Scientist: The target is Mlr7069 from Mesorhizobium, possibly a single domain, and the binder is a nanobody, numbered sequentially.

Target: MHWLLKGGAVEPSVAVLKYRPGASVPRHRHVGLETIVVLEGTQSDENGDYPAGSVILNPVGTEHSVWTKDGCVVLIQWDLPVIILGETK

Starting nanobody: QVQLVESGGGLVQAGGSLRLSCAASGSTSGIINMGWYRQAPGKQRELVAAISPGGRTYYADSVKGRFTISRDNAKNTVYLQMNSLKPGDTAVYYCNLFGFYDGGAPVYWGQGTQVTVSS

This is the structural model for those sequences.
């Protein structure tokens, strides 16, 4: 993971993330706009597979899990934190 | 690996206040979100409040105006100031940390601290 912008009172967070093959993100809800640009490889969620060159917008109120079979590199911008839904102790 | 240590729970009368703390230790450079969730018996776990590295906050509607989340980045500690407590706030409160480490996005939870609000 590499931070481009950590954010502030009025600024979103921006980072470049490298996911190894088989990596995943638990089911979560977006409470601010999330923008994802797939730079390399393919990122998947319940709605489909997104190869390099894809731009994904996750509006407020949407939920998904994320995974990658073969790995990917993505740029992500978050307006607000995500809410984790699927993991409990 | 990140470890979370929660404190500050307890029994309080309605209308009272408590301050919860959660300290994160270990490899903390990849932390994106810190927050508080709660779970009452027989109910699903719900978000209470979350805070970004830059200090942007989000609150559940049920706690807006009564609860305040803050973080001390130097200590990697998140706080929840709970004012005007109601019996309906009774729950186990869990500290949560979400981050991106080593090509994954692990989620860390504390052990939980009981908050009980008596009428």
């Amino acid at each position: 993971m590499h931070w481009l912008l950590k954010g502030g009172a009025v600024e979103p967070s921006v980072a470049v993330l490298k996911y190894r093959p088989g990596a995943s993100v638990p089911r979560h809800r977006h409470v601010g706009l999330e923008t994802i640009v797939v730079l390399e490889g393919t990122q998947s969620d319940e709605n489909g597979d997104y190869p390099a060159g894809s731009v994904i917008l996750n509006p407020v109120g949407t939920e998904h899990s994320v995974w990658t079979k073969d790995g990917c590199v993505v740029l992500i911008q978050w307006d607000l934190p995500v809410i984790i839904l699927g993991e409990t102790k | 690996q990140v470890q979370l240590v929660e404190s500050g729970g307890g029994l309080v009368q309605a209308g009272g206040s408590l301050r919860l703390s959660c300290a994160a230790s270990g490899s903390t450079s990849g932390i994106i979100n810190m927050g508080w969730y709660r779970q009452a018996p027989g109910k699903q776990r719900e978000l209470v409040a979350a805070i970004s590295p830059g200090g942007r906050t989000y609150y559940a509607d049920s706690v807006k105006g009564r609860f305040t989340i803050s973080r001390d980045n130097a200590k990697n500690t998140v706080y929840l100031q709970m004012n005007s407590l109601k019996p309906g706030d009774t729950a186990v409160y869990y500290c949560n940390l979400f981050g991106f480490y080593d090509g994954g996005a692990p989620v860390y939870w504390g052990q939980g601290t009981q908050v009980t609000v008596s009428s």

What is the site like?

Colleague: It is largely hydrophobic, spanning target M1 and W3, strand residues L17, Y19, V25 and W78, and the loop from L80 to I84. Structures and binding effects here all come from computer prediction, not measurement.

Scientist: The first mutant combines N33W and V107R. Binder N33 touches target P81 and hydrogen-bonds to the V82 backbone, while V107 rests against P26 and I84.

Colleague: Predicted binding is reduced, with no reliable pose. Losing a hydrogen bond or putting charge against nonpolar residues could be responsible.

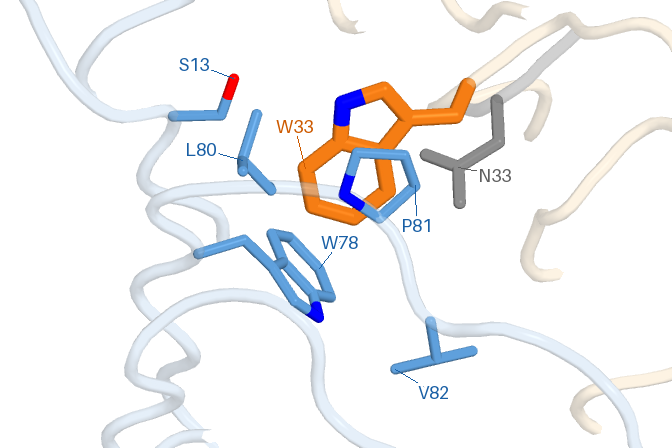
N33W near target P81 and V82, with the old side chain gray, the new one orange and target residues blue. Dashes in these pictures mark polar contacts in a single prediction; the description keeps to bonds found in a majority of the models.

Scientist: What about G54A, T57W, F98W and F100Y? G54 skims target K6 through A9, and T57 skims L80. F98 contacts V25, V82 and I84; F100 contacts M1, L17, Y19 and W78.

Colleague: That comes out behind in the prediction, without a dependable placement. The larger aromatics may not fit.

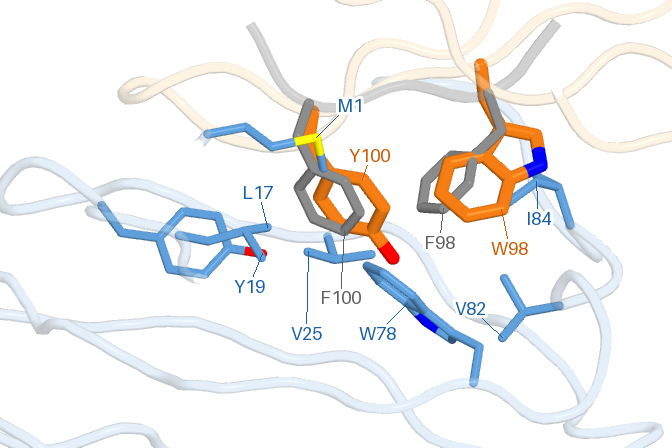
F100Y and F98W among target L17, Y19, V25 and V82.

Scientist: And S29P, I31V, D102R and G103K? S29 has no consistent contact, I31 grazes target W3, D102 grazes R20, and G103 grazes K18, R20 and A23.

Colleague: The set is predicted to be harmful, and its pose is uncertain. The added positive charges might repel K18 and R20.

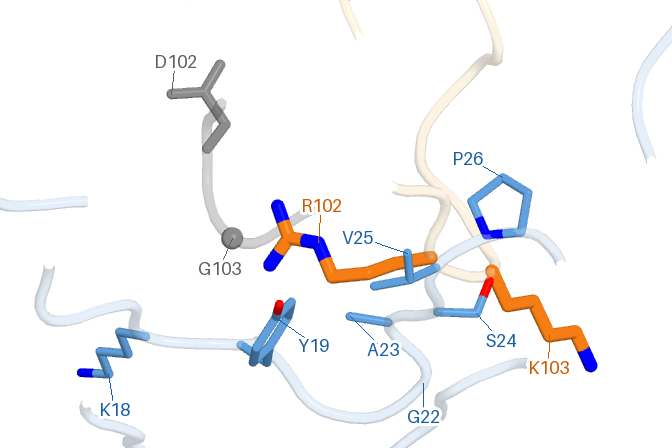
D102R and G103K, overlaid on the earlier pose, near target K18 and A23.

Scientist: G30T alone? That glycine only brushes target M1.

Colleague: The modelled interaction gets weaker, with no settled pose. So faint a contact explains little; perhaps CDR1 needs glycine's flexibility.

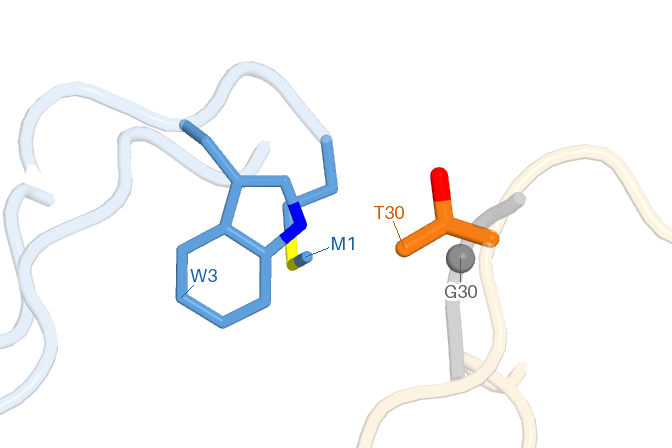
G30T near target M1 and W3.

Scientist: G54A with G103M? These glycines lie lightly against the target's K6 loop and R20 region, respectively.

Colleague: This mutant is less likely to bind, by the model, and cannot be placed reliably. Either side chain might hinder close approach.

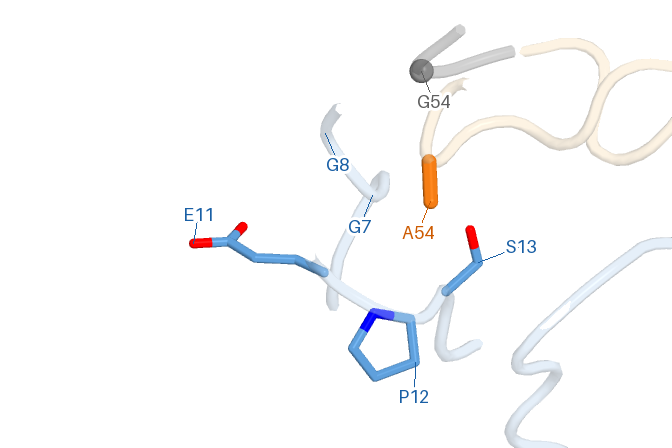
G54A near target G7, G8 and E11.

Scientist: G54S with V107Y, changing the glycine by the target's K6 loop and the valine against P26 and I84?

Colleague: Predicted binding is reduced, again without a trustworthy pose. Crowding is possible at either position.

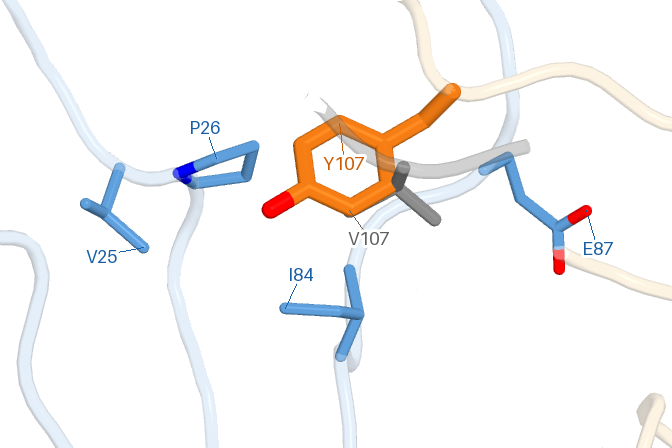
V107Y near target P26 and I84.

Scientist: Next are F100M and G104N. F100 lies against target M1, L17, Y19 and W78; G104 has no lasting contact.

Colleague: The modelled interaction gets much stronger, making this the incumbent. M100 trades W78 for K18, and N104 reaches R20. Binder G54, R56 and G103 gain hydrogen bonds to the backbones of target K6, A9 and R20, though I32 leaves W3 and A105 leaves V25. The loops seem better seated, but neither mutation can be credited separately.

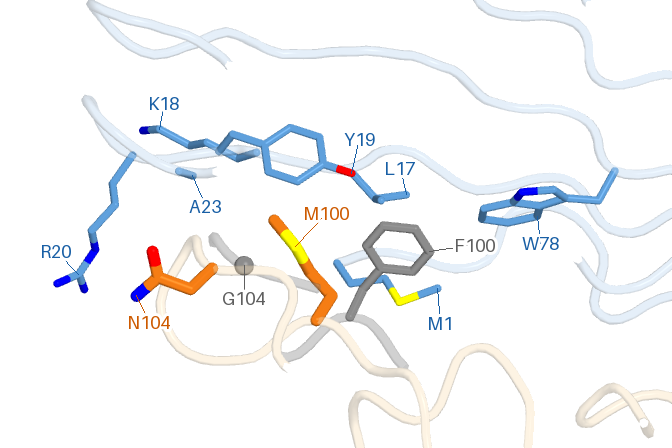
F100M and G104N near target L17, Y19 and R20.

Scientist: From there, P53Y and N104D? P53 touches target W3, and N104 touches R20.

Colleague: They come out far behind in the prediction. D104 forms a salt bridge with R20 and Y53 adds K6, but G54's bond to K6 disappears, along with F98's V82 contact and M100's K18 contact. The salt bridge apparently cannot offset those losses.

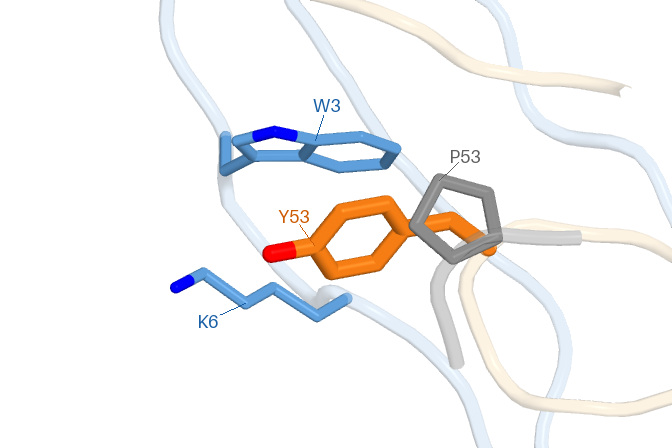
P53Y beside target W3 and K6.

Scientist: G103E alone? The glycine shares a backbone hydrogen bond with target R20.

Colleague: That is predicted to be very harmful, leaving no credible pose. Despite the nearby positive charges, glutamate may disturb the loop's shape.

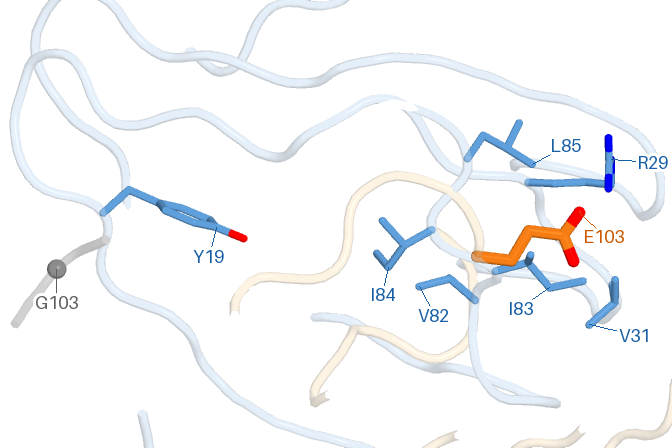
G103E, overlaid on the earlier pose, with target Y19, R29 and V82.

Scientist: R56T, T57F, D102E and G103W? R56 bonds to the backbone of target G8, A9 and D79, T57 grazes L80, and D102 and G103 use their backbones to bond with R20.

Colleague: Predicted binding is sharply reduced, and the pose is unresolved. Threonine probably lacks arginine's reach, though any of these mutations could contribute.

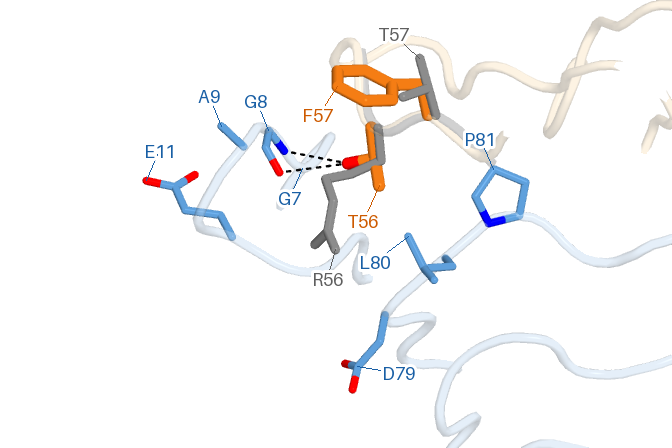
R56T and T57F near target G8, A9, D79 and L80.

Scientist: T57I by itself, where threonine just brushes target L80?

Colleague: It is predicted to be helpful and joins the incumbent. Isoleucine still only brushes L80, but binder S52 bonds to the K6 backbone, R56 gains G7 and Y58 gains L80, while W109 loses E87. The benefit looks indirect, perhaps through steadying CDR2.

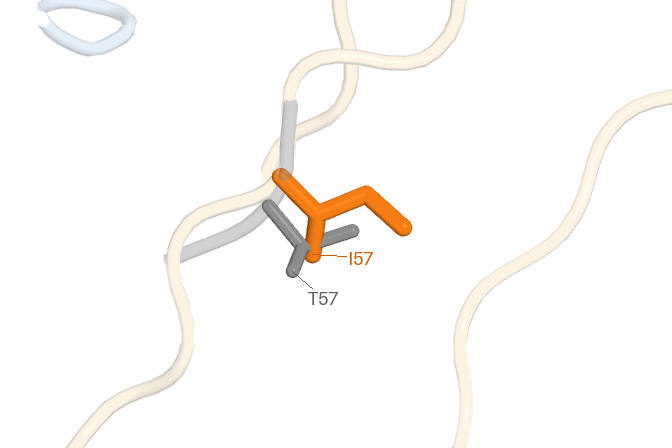
T57I, with no target residue close enough to draw.

Scientist: Now N33Q, M100F, Y101W and P106E. N33 touches target P81, M100 touches M1 and L17 through Y19, and the other two lack stable contacts.

Colleague: Predicted binding is improved, so all four enter the incumbent. Q33 bonds to the V82 backbone, possibly thanks to its greater length. F100 keeps methionine's partners, while W101 and E106 make no regular contact. N104 gains A23 and a bond to the S24 backbone, A105 regains V25, and Y94 loses K89. Individual contributions remain unclear.

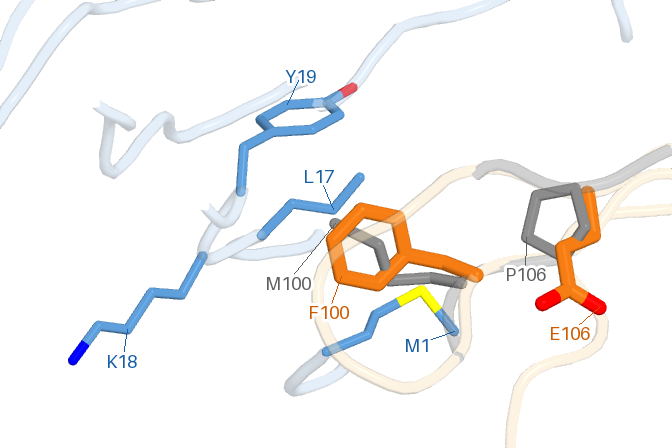
M100F and P106E, with target M1, L17, K18 and Y19.

Scientist: S29D, I31N, P53I and N104S? S29 grazes target M1, I31 grazes M1 and W3, and P53 contacts W3. N104 contacts R20 and A23 and bonds to S24.

Colleague: Predicted binding is essentially unchanged, and the incumbent stays. I53 adds K6 and I32 regains W3, but S104 merely skims R20 and S52 loses its K6 bond. Gains and losses may cancel.

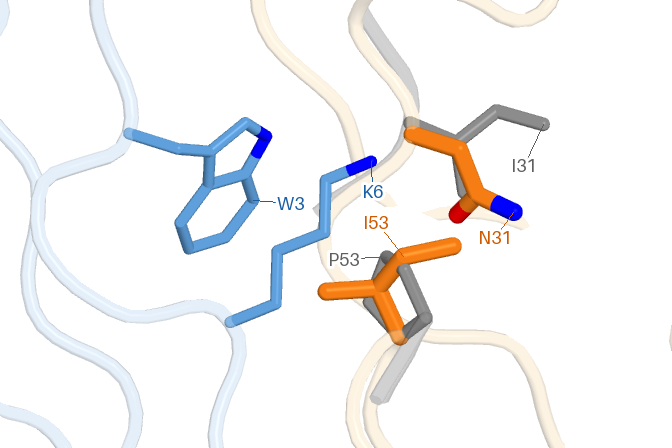
P53I and I31N near target W3 and K6.

Scientist: R56A, Y58F, N96I and G103W? R56 touches target G7, G8 and L80 and bonds to A9 and D79. Y58 touches V31 and L80, N96 grazes I84, and G103 bonds to R20.

Colleague: The modelled interaction gets much weaker. A56 keeps only G8, F58 swaps L80 for I83, I96 loses touch, and the S52 and G54 bonds to K6 vanish. W103 retains its R20 bond and adds K18, so CDR2's lost anchoring is the likelier cause.

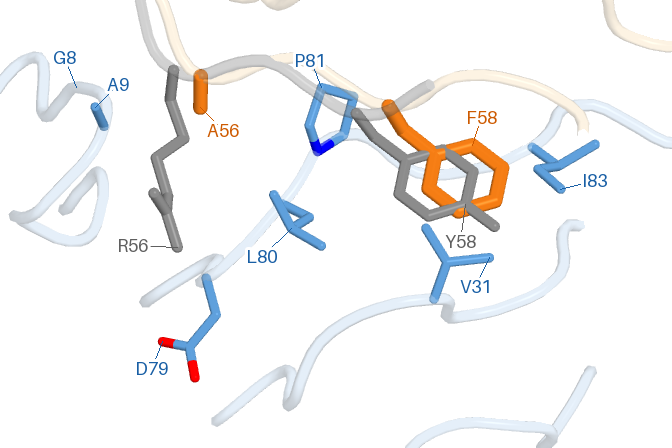
R56A and Y58F near target G8, V31, D79 and L80.

Scientist: I32L and Y58E? I32 sits against target M1 and W78, and Y58 against V31 and L80.

Colleague: The pair comes out behind in the prediction. Both keep their partners, and L32 adds W3. Glutamate plausibly suits that nonpolar patch poorly.

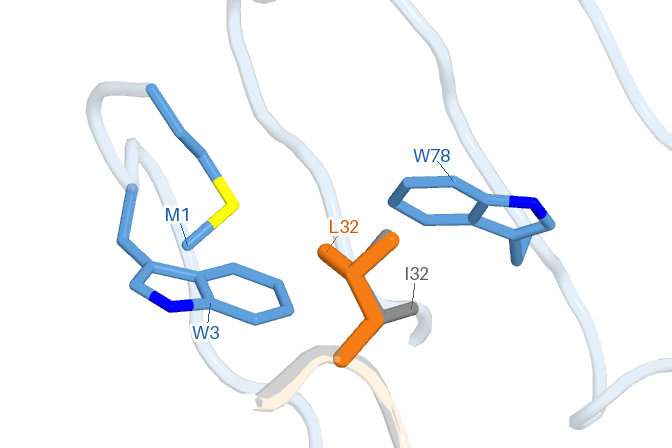
I32L among target M1, W3 and W78.

Scientist: I32T and G55T? Besides I32's contacts with target M1 and W78, G55 skims G7 through A9.

Colleague: That is less likely to bind, by the model. T55 stays peripheral, and T32 touches only W3, suggesting lost hydrophobic coverage.

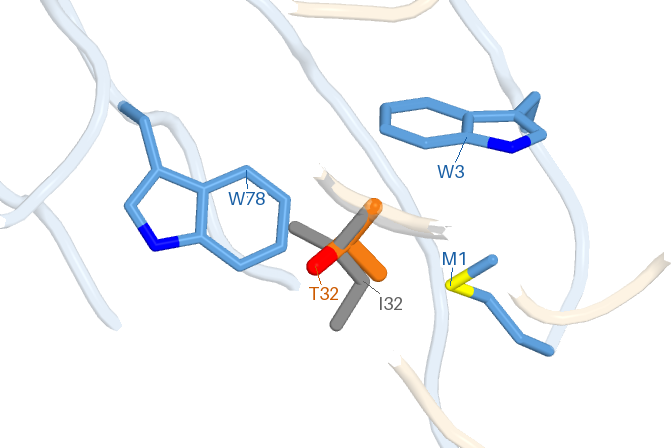
I32T near target M1, W3 and W78.

Scientist: P53W, Y58V, F98E and A105L? P53 meets target W3; Y58 meets V31 and L80; F98 meets V25, V82 and I84; and A105 meets V25.

Colleague: Predicted binding is greatly reduced. W53 adds K6, L105 keeps V25, and binder R45 forms a salt bridge with E87. However, V58 loses L80, S52 loses its K6 bond, and E98 hardly reaches V82 and I84. Replacing an aromatic ring with charge there is probably costly.

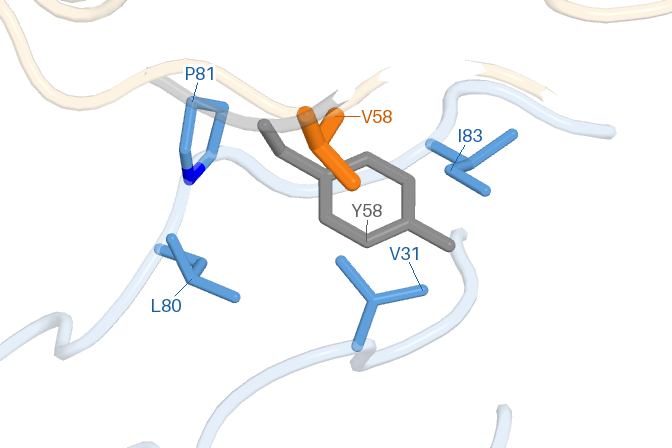
Y58V near target V31 and L80.

Scientist: Which design is best overall, and what does this target want?

Colleague: The incumbent carrying N33Q, T57I, Y101W, G104N and P106E, with F100 restored. It comes out far ahead of the start in the prediction, with a confidently modelled interface.

Final nanobody: QVQLVESGGGLVQAGGSLRLSCAASGSTSGIIQMGWYRQAPGKQRELVAAISPGGRIYYADSVKGRFTISRDNAKNTVYLQMNSLKPGDTAVYYCNLFGFWDGNAEVYWGQGTQVTVSS

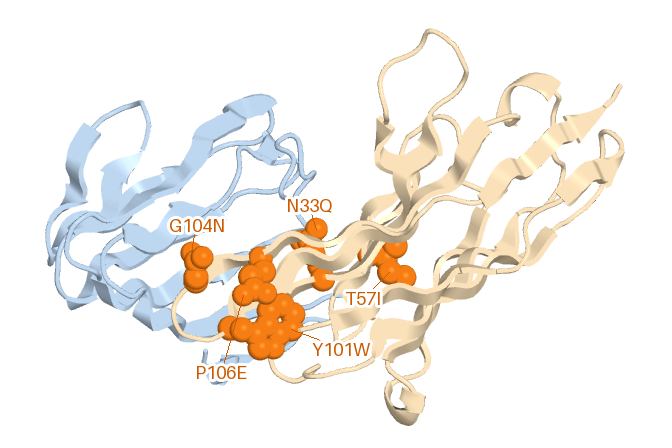
The final complex, with the target pale blue, the binder pale orange and side chains differing from the start as orange spheres.

Colleague: The predictions favor hydrophobic coverage: binder I32 against target M1 and W78, Y58 against V31 and L80, F98 against V25, V82 and I84, phenylalanine or methionine at 100 against L17 and Y19, and V107 against P26 and I84. They also favor hydrogen bonds to the target's backbone, from Q33 to V82, Y37 to I84, S52 and G54 to K6, R56 to A9 and D79, G103 to R20, and N104 to S24. Isoleucine at 57 seems to support CDR2.

They disfavor G30T and G103E. Less certainly, since the mutations came in groups, avoid shortening R56, enlarging G54, placing large aromatics at 53, or putting charge at 58, 98 or 107.